The target is Suppressor of kinetochore protein mutant, from Alveolata.

Target sequence: MSDDAAAVKVRTSDGVVVSIPLKAACFSILVKNMVDDASGSINDEEIPLPNVSSKILNKVVQWCEYHVNNPVSVINKPLKMGGRLRDNGVSEWDDKFLELPEKELFDVMLAANFMDIKPLLELCCASLFI

Starting minibinder: QLSFERAFRPANYRPGDDETLTLIFRARSEKTGKVALTVTVTWNKGSPDPSSPDFRFTEVDEDLDEEERREALEFVRAIPIAVQFIPELLLQ

Predicted structure:
């Protein structure tokens, strides 16, 4: 595999193969570790994500791709309960991204946990709390 | 088959009463409309570890089918993940 404009292929729980630009994929410590272990052979393999559907993965990738070039929000602590995430230091983009049906938000949280994307995981948890 | 309902505080919760913080999570059967499981998560300042919450399970529907039962177990395992940052989010 070339390391230049490389992408990582993953296989979702529903069997869909998704190609993720390497820079976005590296938000996932799970994927980053597998890329590092593969040492140039990653193009030959599909990384299994058995707990992440293609629908949810597409949401996660959307977040990761945006944040390749945009700083991740830092949540103001202590969190002001009962307000909006925007009132707590979360950017408008992230606030809008988290406007999801409750099942979808829960599923994105679980995907971020499995893929070890801590900044997304924290945002999801804050959204469920607030 | 189960839907997840967003965490919320009890309707009678009052700021300023709080030696405790309580969040309530519910899973509901889409087939029957009945609550399948309620998980109540409570942080108490009086506990040996106030950053470690108590989990309480109520309103457990014993008539769930096999798939719903599996989903309920997944839901239970997910709640600690959902609340893991609550202590950090509340501290300065």
């Amino acid at each position: 595999m070339s390391d230049d404009a490389a992408a990582v292929k993953v296989r979702t729980s529903d069997g869909v193969v998704v190609s993720i630009p390497l820079k976005a994929a590296c938000f996932s410590i799970l994927v980053k570790n597998m890329v590092d272990d593969a040492s140039g052979s990653i193009n030959d393999e599909e990384i299994p994500l058995p707990n992440v559907s293609s629908k949810i993965l597409n949401k996660v990738v959307q977040w990761c791709e945006y944040h390749v070039n945009n700083p991740v929000s830092v949540i103001n602590k202590p969190l002001k309960m009962g307000g909006r995430l925007r009132d707590n230091g979360v950017s408008e983009w992230d606030d809008k991204f988290l406007e999801l049906p409750e099942k979808e938000l829960f599923d994105v949280m679980l995907a971020a946990n499995f893929m070890d994307i801590k900044p997304l995981l924290e945002l999801c948890c804050a959204s469920l709390f607030i | 088959q189960l839907s997840f309902e967003r965490a919320f505080r009890p309707a009678n919760y009052r700021p300023g009463d709080d030696e405790t913080l309580t969040l309530i999570f519910r899973a509901r059967s889409e087939k029957t409309g009945k609550v399948a499981l309620t998980v109540t998560v409570t942080w108490n300042k009086g506990s040996p570890d106030p950053s470690s919450p108590d989990f309480r399970f109520t309103e457990v529907d014993e008539d769930l089918d096999e798939e719903e039962r599996r989903e309920a177990l997944e839901f239970v395992r997910a709640i600690p993940i959902a609340v893991q940052f609550i202590p950090e989010l509340l501290l300065q």

All structures and binding effects here are computed predictions, not measurements.

## Position 90

Is tyrosine in place of the binder's Leu90 predicted to weaken binding? No, binding looks unaffected, so the starting design remains our reference. On the binder's helix, Leu90 rests against the target's Met81. Tyrosine also reaches Leu79 and Phe129 on the target, but covering more surface brings no clear benefit.

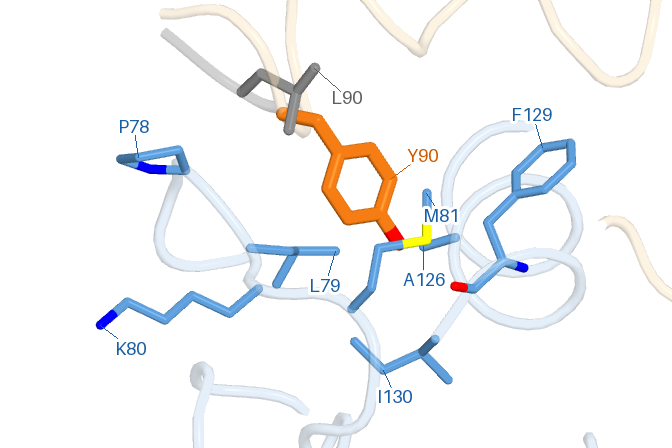
Tyrosine (orange) in place of Leu90 (gray), with target residues including Leu79, Met81 and Phe129 in blue. Dashes in these pictures mark polar contacts in a single prediction; the text counts only contacts that most of the models share.

## Position 5

What does lysine in place of Glu5 do to predicted binding? Nothing notable, and the reference stays. Reversing this charge on the binder's first strand might seem attractive near the target's Glu102, but either side chain only grazes it. The binder's neighboring Arg6 also stops packing against that glutamate.

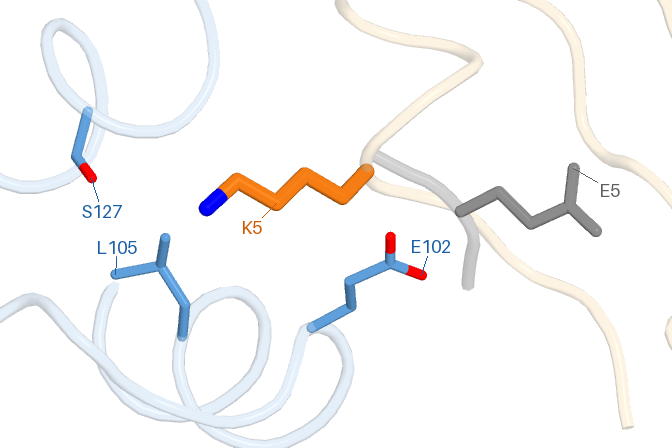
Lysine in place of Glu5, near the target's Glu102, Leu105 and Ser127.

## Position 85

Is modelled binding impaired by isoleucine in place of Phe85? Yes, it is. From the helix, the phenylalanine ring spans the target's Lys118, Leu121, Glu122 and Cys125. Isoleucine loses Lys118, while the binder's Leu89 trades the target's Lys77 for Cys125. The smaller, branched side chain probably covers this patch less well, and Phe85 stays.

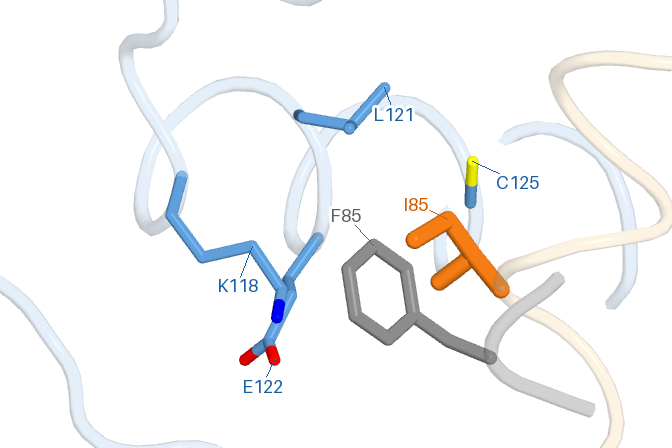
Isoleucine in place of Phe85, with the target's Lys118, Leu121, Glu122 and Cys125.

## Position 81

Is valine in place of Ile81 harmful or helpful? Neither, according to the prediction, so the reference is unchanged. Valine keeps this helix position against the target's Met109 and Asn113 and adds Leu110. Both side chains are branched and nonpolar, which may explain the easy exchange.

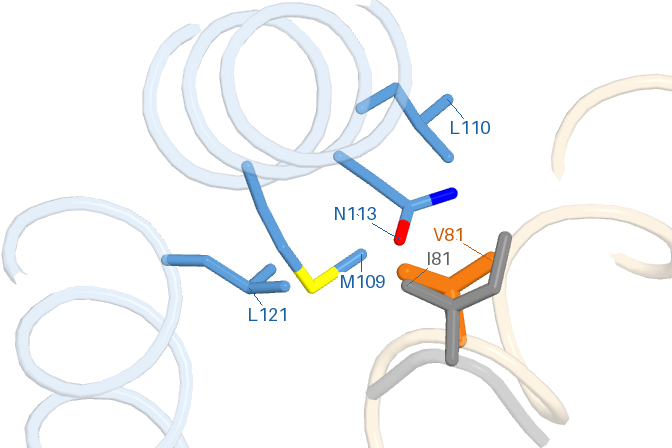
Valine in place of Ile81, beside the target's Met109, Leu110 and Asn113.

## Positions 82 and 89

What is the expected affinity change with phenylalanine in place of Ala82 and proline in place of Leu89? A decrease, and neither helix mutation is kept. Phe82 extends beyond alanine's contact with the target's Met109 to Cys125, Leu128 and Phe129. But the binder shifts, and Pro89 meets only the target's Phe129, giving up Ile75, Lys77, Ala126 and a backbone hydrogen bond with Leu79.

Proline lacks a backbone NH and tends to disrupt helices, making it the likelier culprit, though this variant cannot separate the mutations.

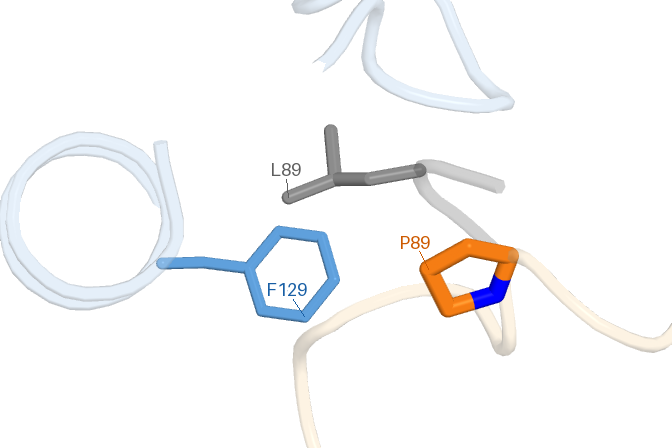
Proline in place of Leu89, near the target's Phe129, with the old binder overlaid on the new pose.

## Positions 82 and 86

Might the variant with leucine in place of Ala82 and arginine in place of Ile86 bind more poorly? Yes, far poorer binding is expected, and the reference stands. The original helix residues touch the target's Met109 and Phe129, respectively, whereas the variant cannot be placed reliably. Pressing a charge against the nonpolar Phe129 could be costly, but that is an inference from chemistry alone.

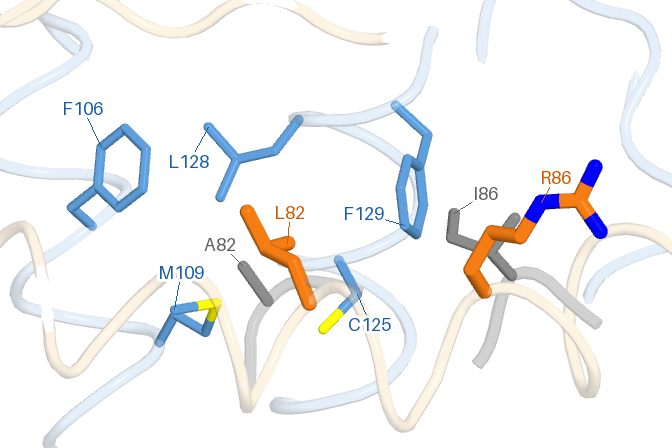
Leucine and arginine in place of Ala82 and Ile86, with target residues including Met109 and Phe129.

## Positions 9 and 78

Do lysine in place of Arg9 and glutamate in place of Ala78 weaken predicted binding? No, it looks much the same, and neither is adopted. On the first strand, Lys9 loses arginine's contact with the target's Met81. On the helix, Glu78 keeps the target's Leu110 and adds Phe106. Meanwhile, the binder's Arg6 moves its packing from the target's Glu102 to Leu128 and hydrogen-bonds to that leucine's backbone. Gains and losses may cancel.

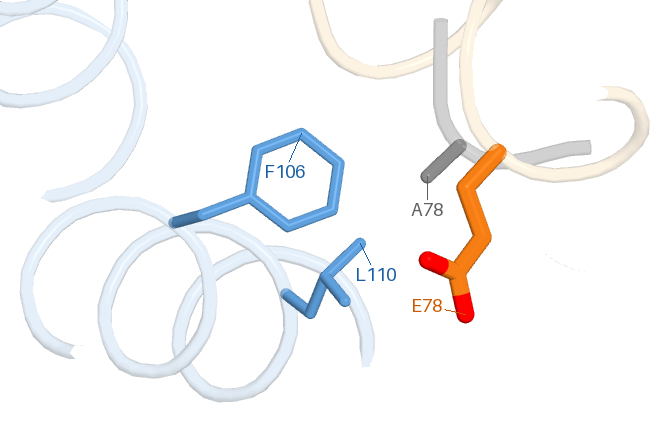
Glutamate in place of Ala78, beside the target's Phe106 and Leu110.

## Position 4

What does tyrosine in place of Phe4 do to binding? Predicted binding holds steady, so Phe4 stays. This first-strand ring lies against the target's Phe106, but with a hydroxyl added it lies against Glu102 instead. The binder's Arg6 again gains packing and a hydrogen bond at the target's Leu128. Either aromatic ring seems acceptable.

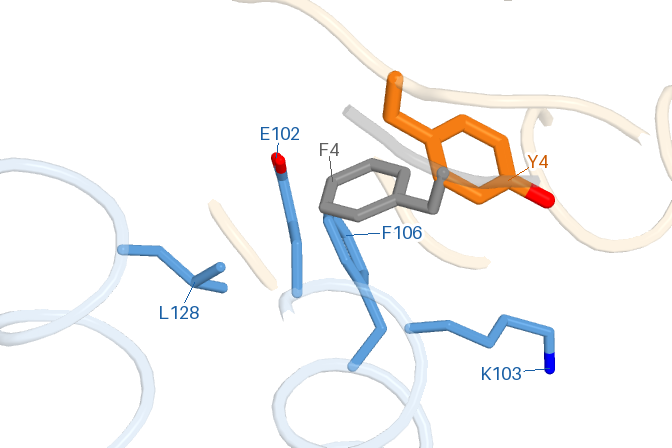
Tyrosine in place of Phe4, with the target's Glu102, Lys103, Phe106 and Leu128.

## Positions 9, 78 and 88

Is binding impaired by lysine in place of Arg9, glutamine in place of Ala78 and asparagine in place of Glu88? Yes, severely in the prediction, and all are discarded. In the reference, Arg9 touches the target's Met81, Ala78 touches its Leu110, and Glu88 sits near its similarly charged Glu122. Removing that repulsion sounds useful, yet no dependable bound arrangement emerges. The contacts do not explain this loss.

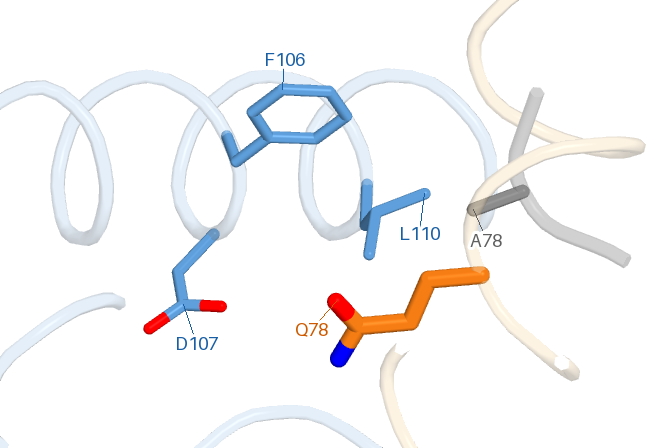
Glutamine in place of Ala78, near the target's Phe106, Asp107 and Leu110.

## Positions 6, 75 and 84

Is it harmful or helpful to put tyrosine in place of Arg6, methionine in place of Phe75 and tryptophan in place of Gln84? Very harmful, the prediction suggests, so the reference holds. Arg6 makes a salt bridge and a backbone hydrogen bond with the target's Glu102. On the helix, Phe75 only brushes the target's Phe106, and Gln84 its Asn113 and Leu121. Lost charge or added bulk could matter, but the variant's placement is too uncertain to tell.

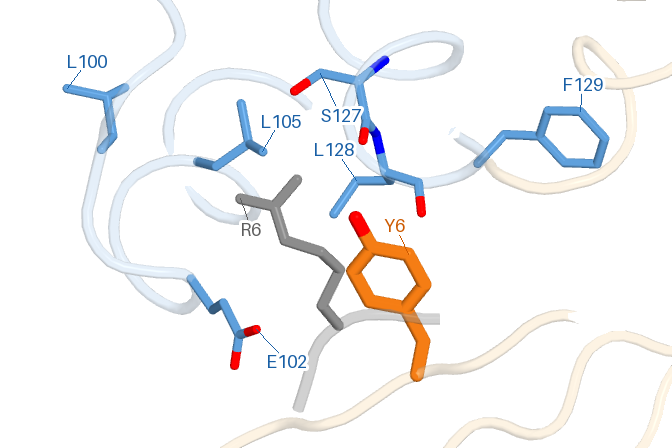
Tyrosine in place of Arg6, overlaid on the reference pose near the target's Glu102, Ser127 and Leu128.

## Position 89

What affinity change is expected with phenylalanine in place of Leu89? An increase, and this variant becomes the reference. The ring preserves leucine's contacts with the target's Lys77 and Ala126, and the backbone hydrogen bond with Leu79 survives. It gives up the target's Ile75 but now packs against Leu79, Glu122 and Cys125. A broad aromatic face probably fills this site more completely.

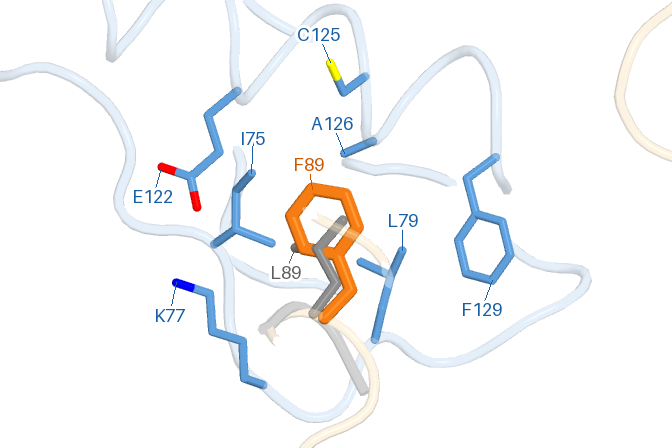
Phenylalanine in place of Leu89, among target residues including Lys77, Leu79, Glu122, Cys125 and Ala126.

## Positions 82 and 90

Might arginine in place of Ala82 and valine in place of Leu90 make a poorer binder? Yes, much poorer binding is expected, and both are dropped. In the new reference, Ala82 meets the target's Met109 and Leu90 its Phe129. The variant has no trustworthy bound structure. Arginine brings charge to a nonpolar patch, and valine is shorter and less suited to helices than leucine, so either could contribute.

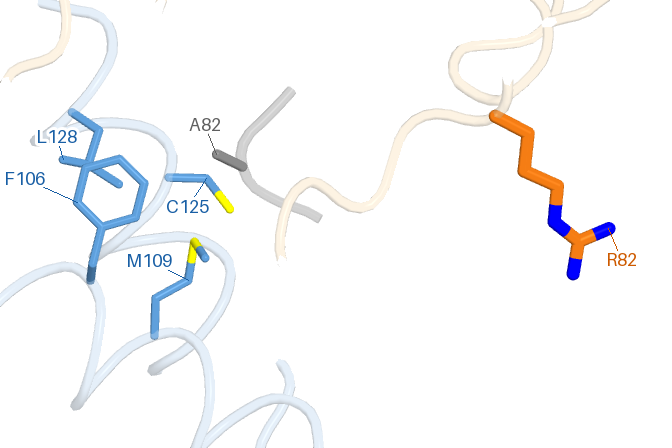
Arginine in place of Ala82, overlaid on the reference pose by the target's Met109, Cys125 and Leu128.

## Positions 6 and 78

Do leucine in place of Arg6 and glycine in place of Ala78 weaken binding? No, they are predicted to strengthen it, and both join Phe89 in the reference. Leu6 gives up arginine's salt bridge with the target's Glu102 and hydrogen bond to the Ser127 backbone, settling against Phe129 instead.

Where Ala78 packs against the target's Phe106 and Leu110, glycine only skims them and Met109. The binder's Glu88 also loses its packing against the target's Lys77. Leucine's new hydrophobic contact may outweigh these losses, but neither mutation is tested alone.

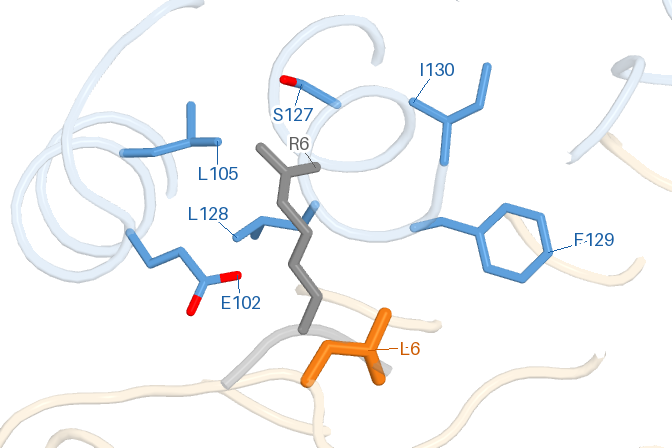
Leucine in place of Arg6, with target residues including Glu102, Ser127 and Phe129.

## Positions 9 and 81

What do isoleucine in place of Arg9 and phenylalanine in place of Ile81 do to binding? They weaken it sharply in the prediction, and neither is kept. In the reference, Arg9 now hydrogen-bonds to the backbone of the target's Phe129, while Ile81 sits against its Met109 and Asn113. An isoleucine side chain cannot make that bond, and a ring at 81 may crowd the interface. Without a convincing model of the complex, both remain guesses.

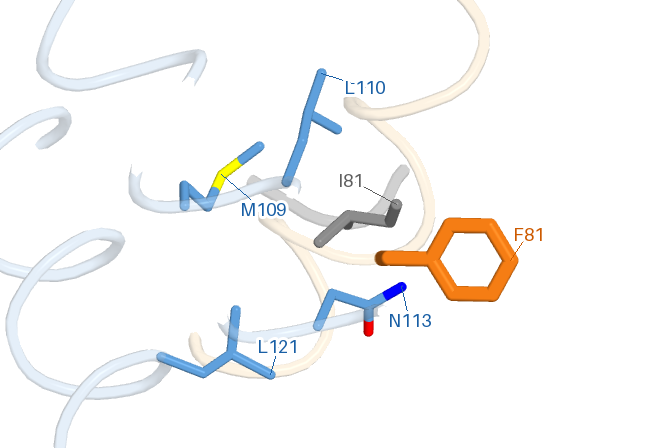
Phenylalanine in place of Ile81, overlaid on the reference pose beside the target's Met109, Leu110 and Asn113.

## Position 4 again

Is predicted binding impaired by isoleucine in place of Phe4? Yes, badly, so phenylalanine stays. Its ring lies against the target's Lys103 and Phe106, and with isoleucine the binder finds no reliable placement. Since tyrosine is tolerated in the starting design, this position seems to need the reach or flat face of an aromatic ring.

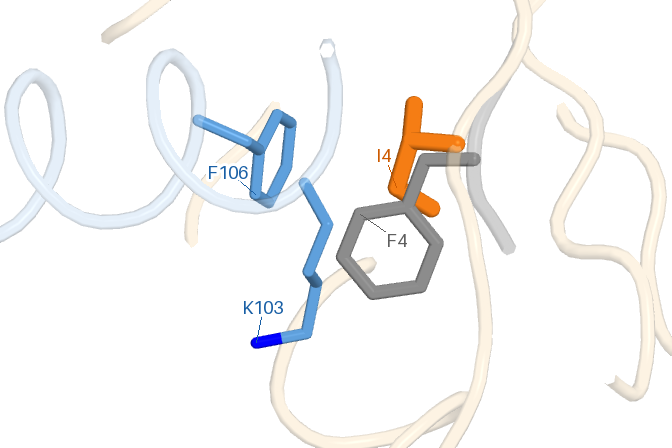
Isoleucine in place of Phe4, overlaid on the reference pose with the target's Lys103 and Phe106.

## Positions 75 and 90

Are leucine in place of Phe75 and valine in place of Leu90 harmful or helpful? The pair is predicted to be very harmful, leaving the reference unchanged. Phe75 makes only glancing contact with the target's Phe106, and Leu90 leans on its Phe129; how the variant would sit is unclear. Each position also features in an earlier large loss, always alongside other mutations, so neither can be singled out.

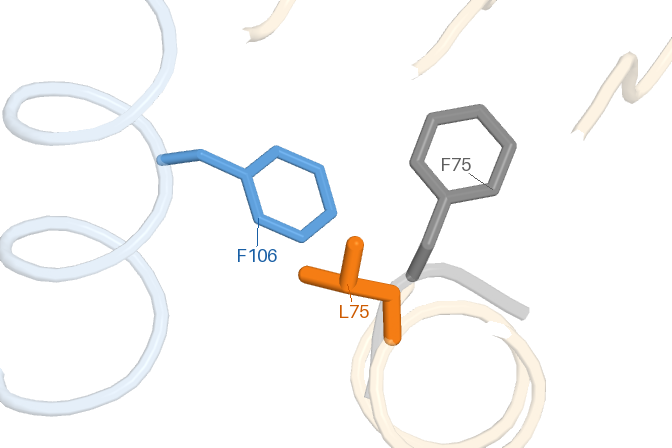
Leucine in place of Phe75, overlaid on the reference pose near the target's Phe106.

## Positions 82, 86 and 88

What is the expected affinity change with leucine in place of Ala82, valine in place of Ile86 and alanine in place of Glu88? An increase, and all enter the reference. Leu82 keeps the target's Met109 and reaches Cys125, Leu128 and Phe129, while Val86 retains the Phe129 contact. Ala88 exchanges a salt bridge with the target's Lys77 for simple packing and removes the like charge near Glu122.

Elsewhere, the binder's Phe85 and Phe89 gain contact with the target's Phe129 as the binder's Leu23 loses it, and Pro15, in a binder loop, meets the target's Met81. Fuller packing and less repulsion plausibly share the credit. Leu82's presence here also points to Arg86 as the likelier problem in their earlier pairing.

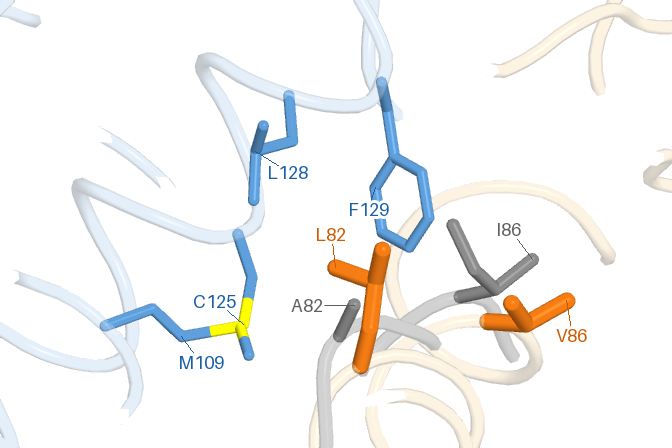
Leucine and valine in place of Ala82 and Ile86, with the target's Met109, Cys125, Leu128 and Phe129.

## What this target wants

The best design carries Leu6, Gly78, Leu82, Val86, Ala88 and Phe89. It is predicted to bind far better than the starting design, with a confidently modelled interface.

Final sequence: QLSFELAFRPANYRPGDDETLTLIFRARSEKTGKVALTVTVTWNKGSPDPSSPDFRFTEVDEDLDEEERREALEFVRGIPILVQFVPAFLLQ

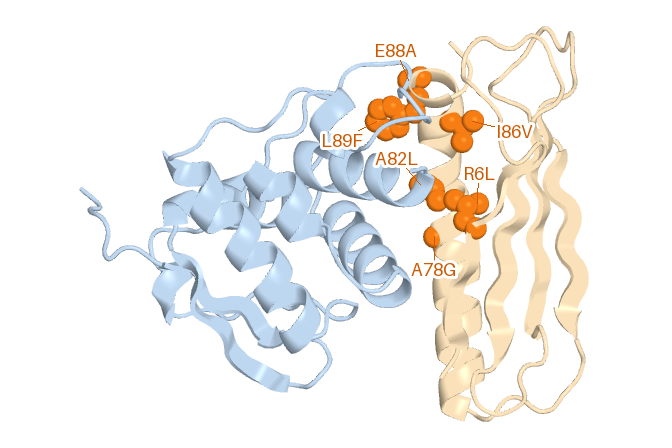
The final complex, with the target in pale blue, the binder in pale orange and the changed side chains as orange spheres.

The predictions favor a largely hydrophobic binder face gathered around the target's Phe129. Leu6 and Phe8 approach it from the strand, and Leu82, Phe85, Val86, Phe89 and Leu90 from the helix. The clearest evidence is for aromatic rings at binder positions 4, 85 and 89, with the last keeping its backbone hydrogen bond to the target's Leu79. Position 81 accepts isoleucine or valine, and position 90 leucine or tyrosine. Leucines at 6 and 82 and small residues at 78 and 88 are favored in combination, with their separate contributions unknown.

The predictions argue against isoleucine at 4 or 85. More tentatively, because these mutations come with others, they disfavor arginine at 82 or 86, proline at 89, phenylalanine at 81, valine at 90 and replacing Phe75.